# A helical minibinder on a thioredoxin family protein

The surface covered on this target, a thioredoxin family protein from Arcobacter sp., consisted mostly of loops, with short stretches of strand. It mixed aliphatic and aromatic side chains with charged groups and accessible backbone. The binder was a 67-residue miniprotein with three helices.

Target sequence: MIKNLLLISLFISNLYSQNISWYSNYDKALILAQNEKKNLFVLLVDEKEESKKLLANLYKKKEFVNLLNKRFISILININYKISYPIELYYTTRFPTIFIVDSKLELVLKEPIYNINSLEELKLF

Starting binder sequence: EEEEFEEFFEQYSEEELKEIHQRGLERLRKYFEEIGSSDPERVRESLRFFLRRFLEFLRAVEEQEEE

In silico complex, binder last:
């Protein structure tokens, strides 16, 4: 019994480590990133095809999932819902859009990313 | 027919837009105060990115009010 419960727990932990850990509460995610001294990966999406394709592509590559979970606090903002976040900092008319942010002062570190084809853009942060 | 983003601002009340505007001004002040920090080039570059976003937001709000 106890051995089987431990094996199930380890298996569940492996499943979660293979998925991106998305936060939807911006303020909580920001505090967590500051405490862990990690950058933010802020992804703004709508319900249209390009947003769905980008999300699917992130999950297809295990290297993306591992990098995001290890080095970032990842925030998913679906603009079809009224979610509290600093829209004036992340204003965009294109979806999907990615911002890479230093969490200490919320410093956006580079130009918005509209399409991500390789890990190289993320490895620098 | 495909101008998707204007509906987005209809979700915000005038009071909420004023609060967002005030929040942007406060952030701008904070970034200017941080230019004298140990990494002023990083702060200056991030300020440039923020200003672009903030100004585009303000223009979009102004266009909505003219209608």
């Amino acid at each position: 019994m106890i051995k089987n419960l431990l094996l199930i727990s380890l298996f569940i932990s492996n499943l979660y480590s293979q998925n991106i850990s998305w936060y939807s509460n911006y303020d909580k995610a920001l505090i967590l990133a500051q405490n862990e001294k990690k950058n933010l990966f802020v992804l703004l999406v709508d319900e249209k095809e390009e947003s769905k394709k980008l999300l699917a592509n992130l999950y297809k590559k295990k290297e993306f999932v591992n990098l995001l979970n290890k080095r970032f606090i990842s925030i998913l903002i679906n603009i079809n819902y009224k979610i509290s976040y600093p829209i004036e900092l992340y204003y965009t008319t294109r979806f999907p859009t990615i911002f890479i942010v230093d969490s200490k002062l919320e410093l956006v570190l580079k130009e918005p990313i509209y399409n991500i084809n390789s890990l190289e853009e993320l490895k620098l942060f | 027919e495909e101008e998707e983003f204007e509906e987005f601002f209809e979700q915000y009340s005038e009071e909420e837009l004023k609060e967002i505007h005030q929040r942007g001004l406060e952030r701008l002040r904070k970034y200017f105060e941080e230019i004298g920090s140990s990494d002023p080039e990083r702060v200056r570059e991030s300020l440039r990115f923020f200003l672009r976003r903030f100004l585009e937001f303000l223009r979009a709000v102004e266009e909505q009010e003219e209608e």

Every structure and outcome described here came from computed models of the complex and their evaluation, not from measurement. Each design was made from, and compared with, the working design, meaning the best one so far. Edited positions always belong to the binder.

## Around the target's E88 and the neighboring strand

The first edit was R to E at position 23, in helix 2, where the arginine lay against target E88 and formed a salt bridge with it. The calculation strongly disfavored the design. No reliable binding pose emerged, plausibly because the edit set two negative charges side by side.

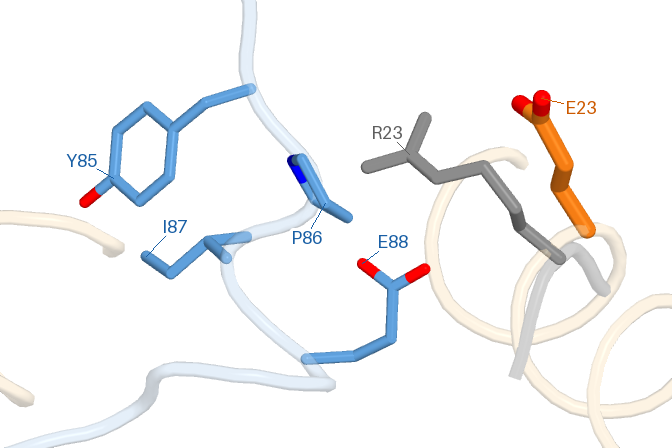
R to E at position 23, overlaid on the earlier pose near target Y85 to E88, with the old side chain gray, the new one orange and target residues blue. Each close-up shows one of several predicted models, with close polar atoms joined by dashes; a bond that most other predictions lack is treated as absent in the text.

The next design combined I to M at position 20, R to K at position 52 and Q to A at position 64. Binder I20 had rested on target I87 and E88, R52 had paired with target E111, and Q64 had no lasting contact. This combination was disfavored. M20 kept only I87, and K52 scarcely reached E111. Either loss could have mattered, but the edits were not tested separately.

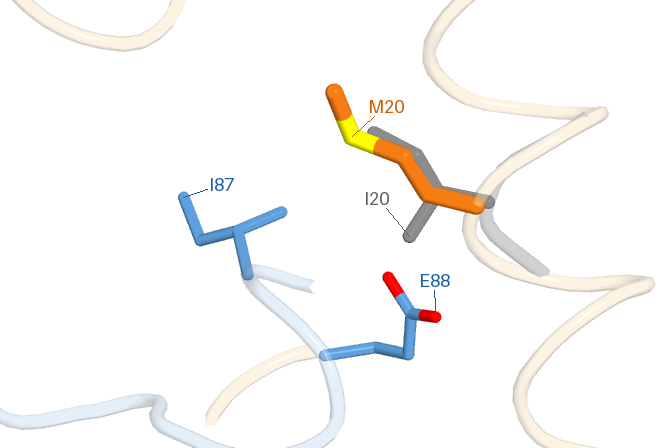
I to M at position 20, with target I87 and E88.

R to T at position 23 came with F to M at position 50 and F to Y at position 57. The arginine had paired with target E88, while in helix 3, F50 covered target E88 and L89, and F57 covered I87 and Y91. The set was heavily disfavored and could not be placed on the target with confidence. No single edit could be blamed.

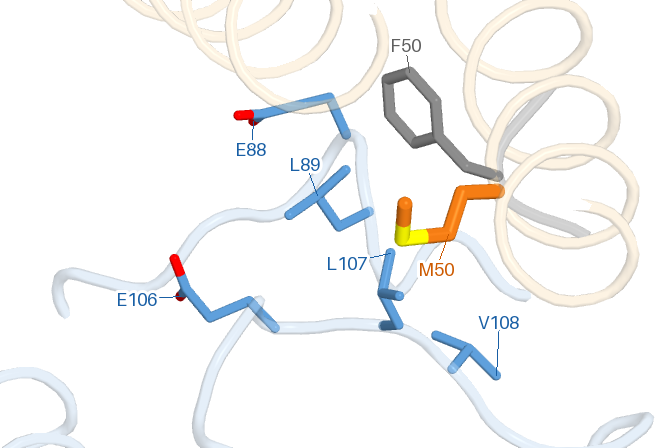
F to M at position 50, with target E88, L89 and E106 to V108.

F to M at position 49 replaced a helix 3 ring lying along target V108 to E111. The calculation was essentially indifferent, and the starting binder remained the working design. M49 touched only K110 and E111, suggesting that the ring's wider coverage contributed little.

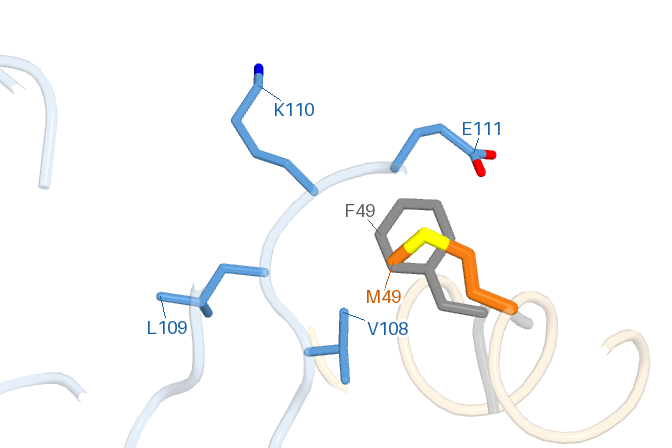
F to M at position 49, with target V108 to E111.

Y to K at position 31 removed a helix 2 tyrosine that hydrogen-bonded to the backbone of target L105 and E106 and leaned on L107. This design was sharply disfavored, with no dependable pose. A flexible, charged lysine probably could not replace a rigid ring that both covered a leucine and positioned a hydroxyl.

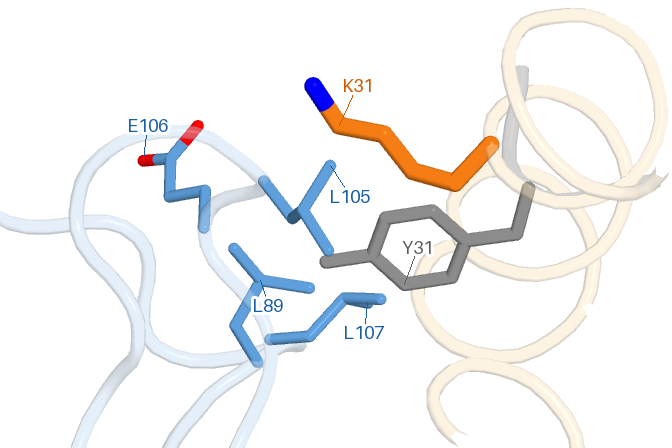
Y to K at position 31, with target L89 and L105 to L107.

I to H at position 20 changed the helix 2 side chain resting on target I87 and E88. The calculation favored it, and it became the working design. H20 stayed against I87 and added a hydrogen bond to E88, so its partly polar ring seemed to suit this boundary between nonpolar and acidic surface. Other contacts shifted too: binder Q11 gained a hydrogen bond to the backbone of target K82, while R23 drew away from target E88 and R52 lost its salt bridge.

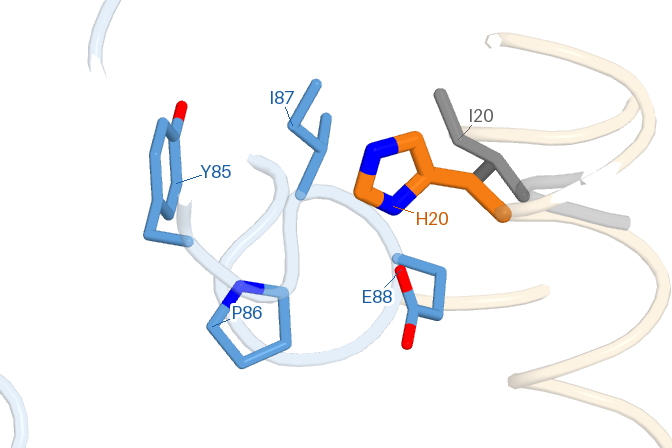
I to H at position 20, with target Y85 to E88.

## The target's Y91 loop and the L105 edge

E to I at position 56 altered a helix 3 glutamate lying against target Y91. It was disfavored by the calculation. I56 still touched Y91, and binder R27 gained a salt bridge to target E88, so the contacts did not explain the decline.

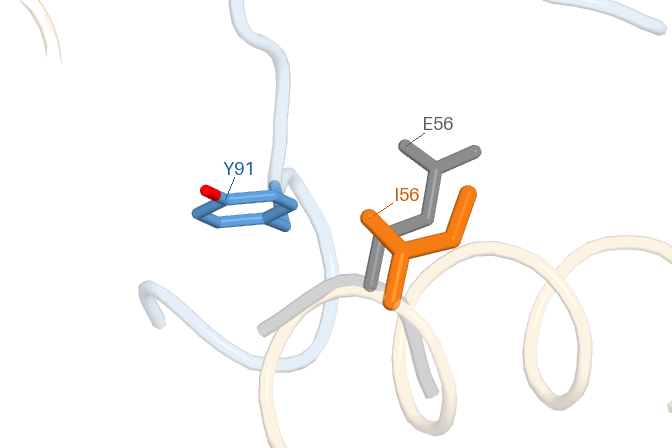
E to I at position 56, with target Y91.

In helix 2, E to L at position 34 replaced a glutamate in contact with target L105. The result was again unfavorable. L34 kept that contact and binder R27 paired with target E88, but binder Y31 lost its hydrogen bonds to the backbone of target L105 and E106. Disturbing that neighbor may have outweighed any benefit of pairing two leucines.

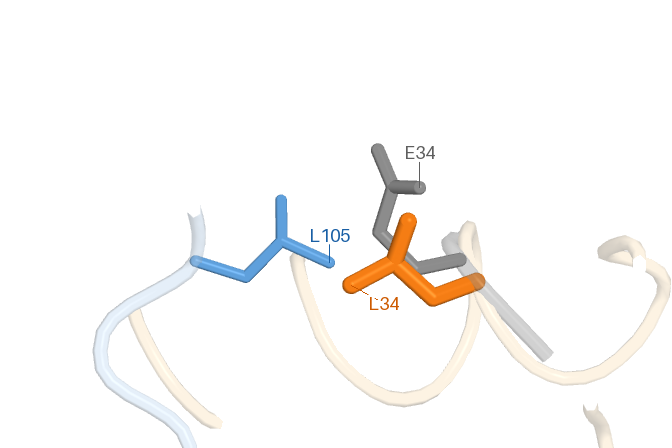
E to L at position 34, with target L105.

One design spanned all the helices, with F to M at position 5, R to I at position 23 and F to I at position 49. F5 had covered target Y91, T92, T93 and F95, R23 by now only grazed E88, and F49 lay along V108 to E111. Favored by the calculation, it became the working design, carrying these edits alongside H20. M5 gave up T92, I23 settled against E88, and I49 gave up L109. In helix 1, E4 reached target D46 and I79, and F8 regained target I87. The helix may have seated better, though the gain belonged to the edits as a group.

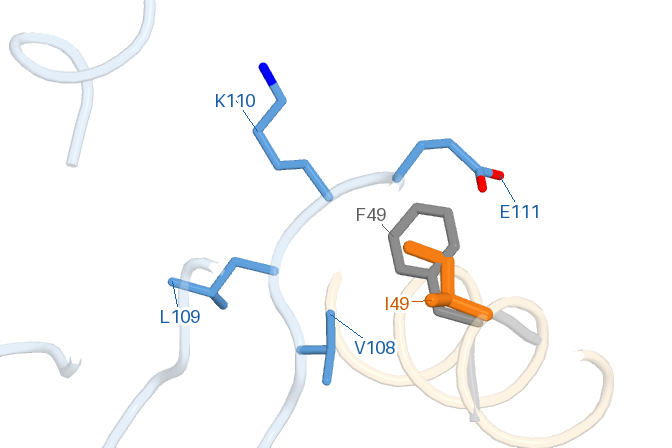
F to I at position 49, with target V108 to E111.

I to E at position 23 then replaced the isoleucine resting on target E88. The calculation disfavored this edit. E23 hardly met E88, consistent with the charge repulsion inferred earlier. Since the working design had done well without arginine here, avoiding an acid appeared more important than supplying a positive charge.

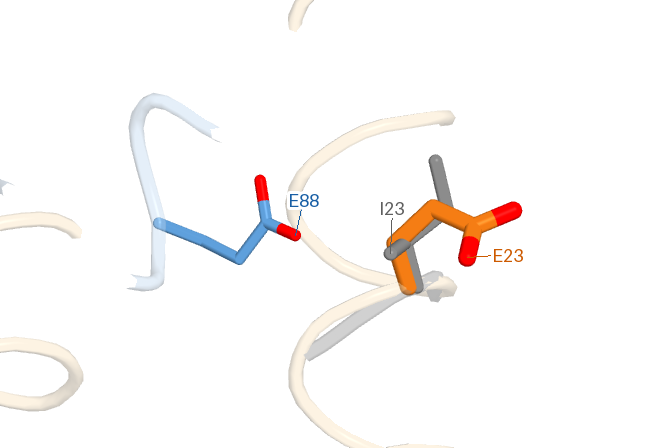
I to E at position 23, with target E88.

E to I at position 56 was tried on this newer background, where the glutamate still lay on target Y91. Once more it was disfavored. The isoleucine preserved the contact, leaving no visible cause, although a β-branched residue is generally less suited to a helix than glutamate.

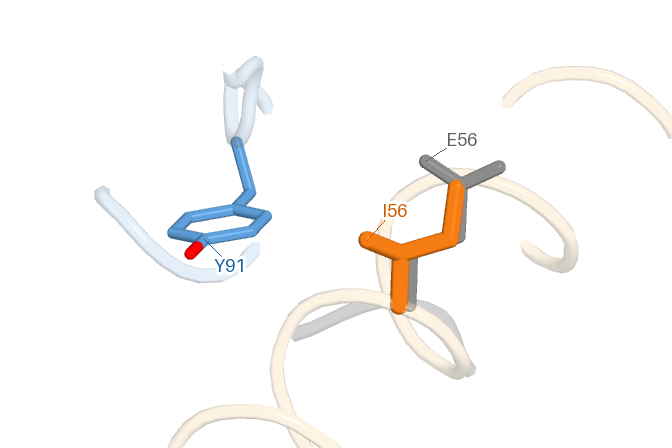
E to I at position 56, with target Y91.

M to L at position 5 changed the helix 1 residue covering target Y91, T93 and F95. Though chemically conservative, the edit was strongly disfavored. L5 only brushed Y91 and T93, and binder E4 and F8 lost the contacts they had recently gained. Leucine probably lacked the reach of methionine or the original phenylalanine.

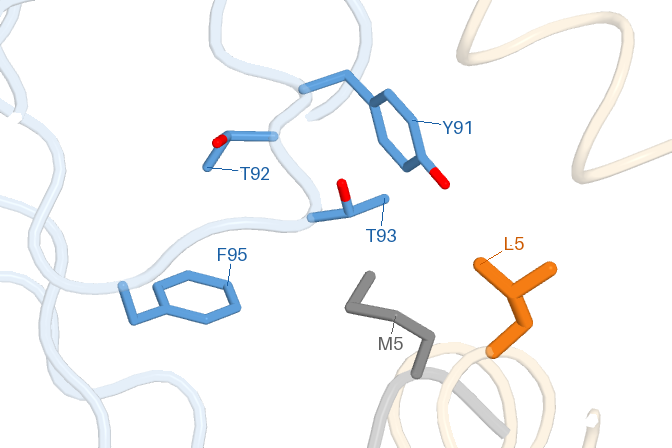
M to L at position 5, with target Y91, T92, T93 and F95.

## The target loop from I79 to Y91

L to I at position 17, R to N at position 48 and F to L at position 57 were made together. L17 had only skimmed target I87, R48 had no stable partner on the target, and F57 spanned I87, E88 and Y91. The calculation disfavored the design by a wide margin and gave no trustworthy pose. Losing the broad F57 ring was a plausible cause, but was not isolated.

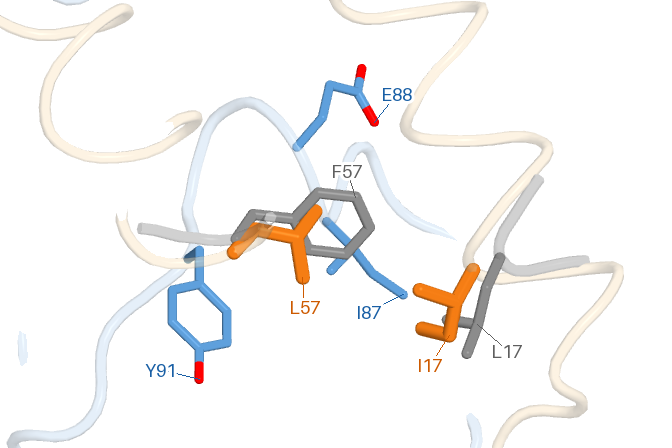
F to L at position 57 and L to I at position 17, with target I87, E88 and Y91.

H to F at position 20 exchanged the ring that touched target I87 and hydrogen-bonded to E88. It proved strongly disfavored. F20 contacted both residues but could not make the hydrogen bond. Because the original isoleucine also lacked that bond, the larger ring's bulk beside the carboxylate may have added to the cost.

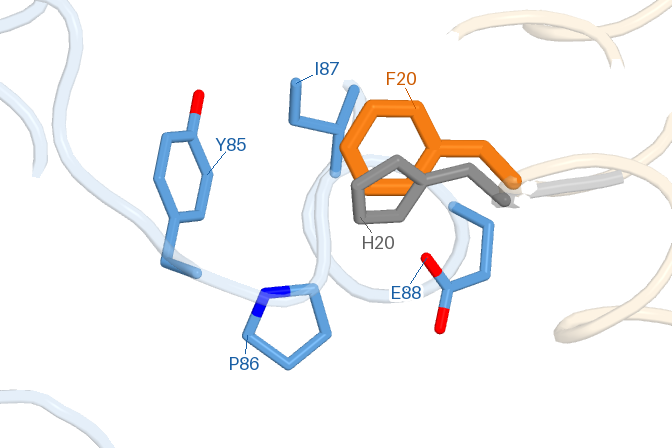
H to F at position 20, with target Y85 to E88.

R to W at position 53 replaced a helix 3 arginine that hydrogen-bonded to the backbone of target Y91 and reached F99. The calculation weighed heavily against it. W53 lay on I87, E88 and Y91 instead, and binder E4 and R42 lost contacts elsewhere. Aromatic bulk apparently could not substitute for a long side chain donating a hydrogen bond to backbone.

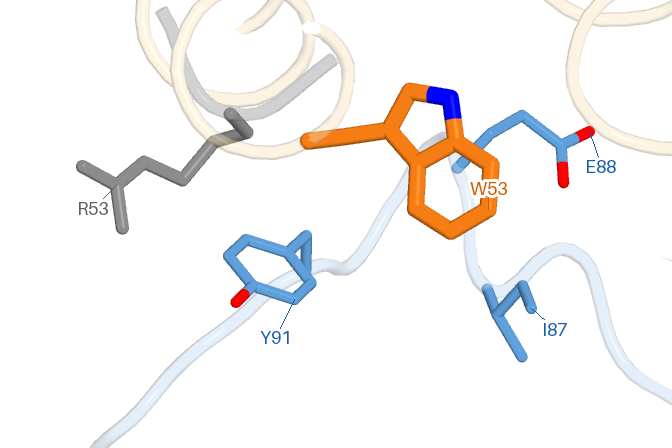
R to W at position 53, with the old binder overlaid on the new pose beside target I87, E88 and Y91.

Q to N at position 11 was combined with P to S at position 40 and E to D at position 56. Q11, in helix 1, had hydrogen-bonded to the backbone of target I79 and K82, P40 had no persistent contact, and E56 lay on target Y91. The design was disfavored. The shorter N11 side chain bonded to the backbone of N80 instead, D56 kept Y91, and S40 stayed clear of the target. Binder E7 also came near the like-charged target D46. Helix 1 may have shifted, but the responsible edit remained uncertain.

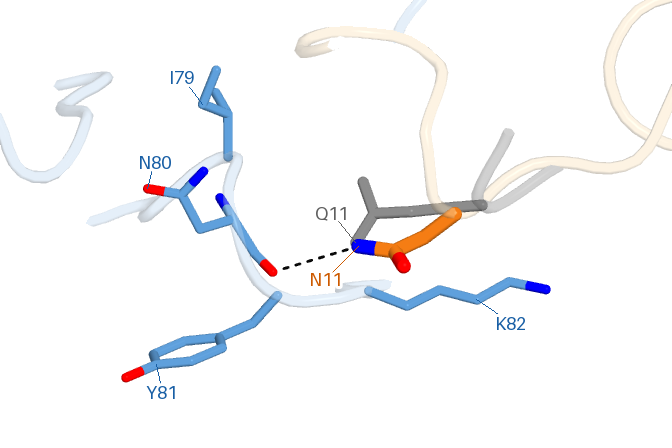
Q to N at position 11, with target I79 to K82.

## The interface as a whole

The best design overall differed from the start by M5, H20, I23 and I49. It was favored over the starting binder, and its interface was predicted with confidence.

Final binder sequence: EEEEMEEFFEQYSEEELKEHHQIGLERLRKYFEEIGSSDPERVRESLRIFLRRFLEFLRAVEEQEEE

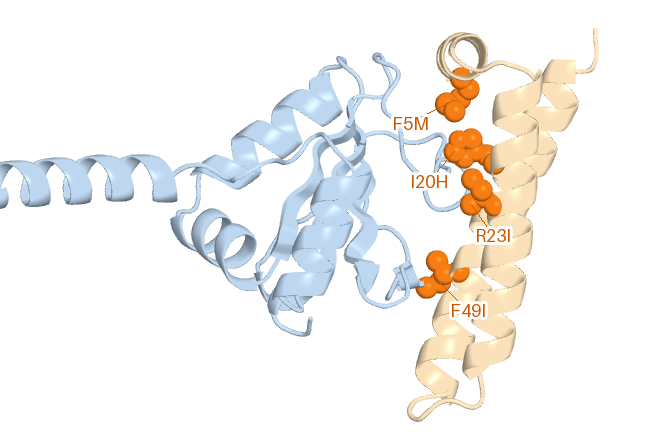
The final complex, with the target pale blue, the binder pale orange and side chains that differ from the start as orange spheres.

The predictions favored a binder that covered the target's nonpolar patches while satisfying the polar groups among them. Beside target I87 and E88, they preferred hydrogen-bonding histidine at binder position 20 and accepted isoleucine at 23. Against the target's Y91 to F95 loop, position 5 needed a nonpolar side chain with reach. Binder Y31 and R53 appeared to anchor the complex to target backbone, whereas position 49 tolerated different nonpolar residues. Retaining binder Q11, F50 and F57 also fit the predictions, though these were changed only in combinations.

The calculations argued against glutamate at position 23, phenylalanine at 20, leucine at 5, lysine at 31 and tryptophan at 53. They also disfavored replacing the glutamates at 34 and 56 with branched nonpolar residues, even though both faced largely nonpolar target side chains.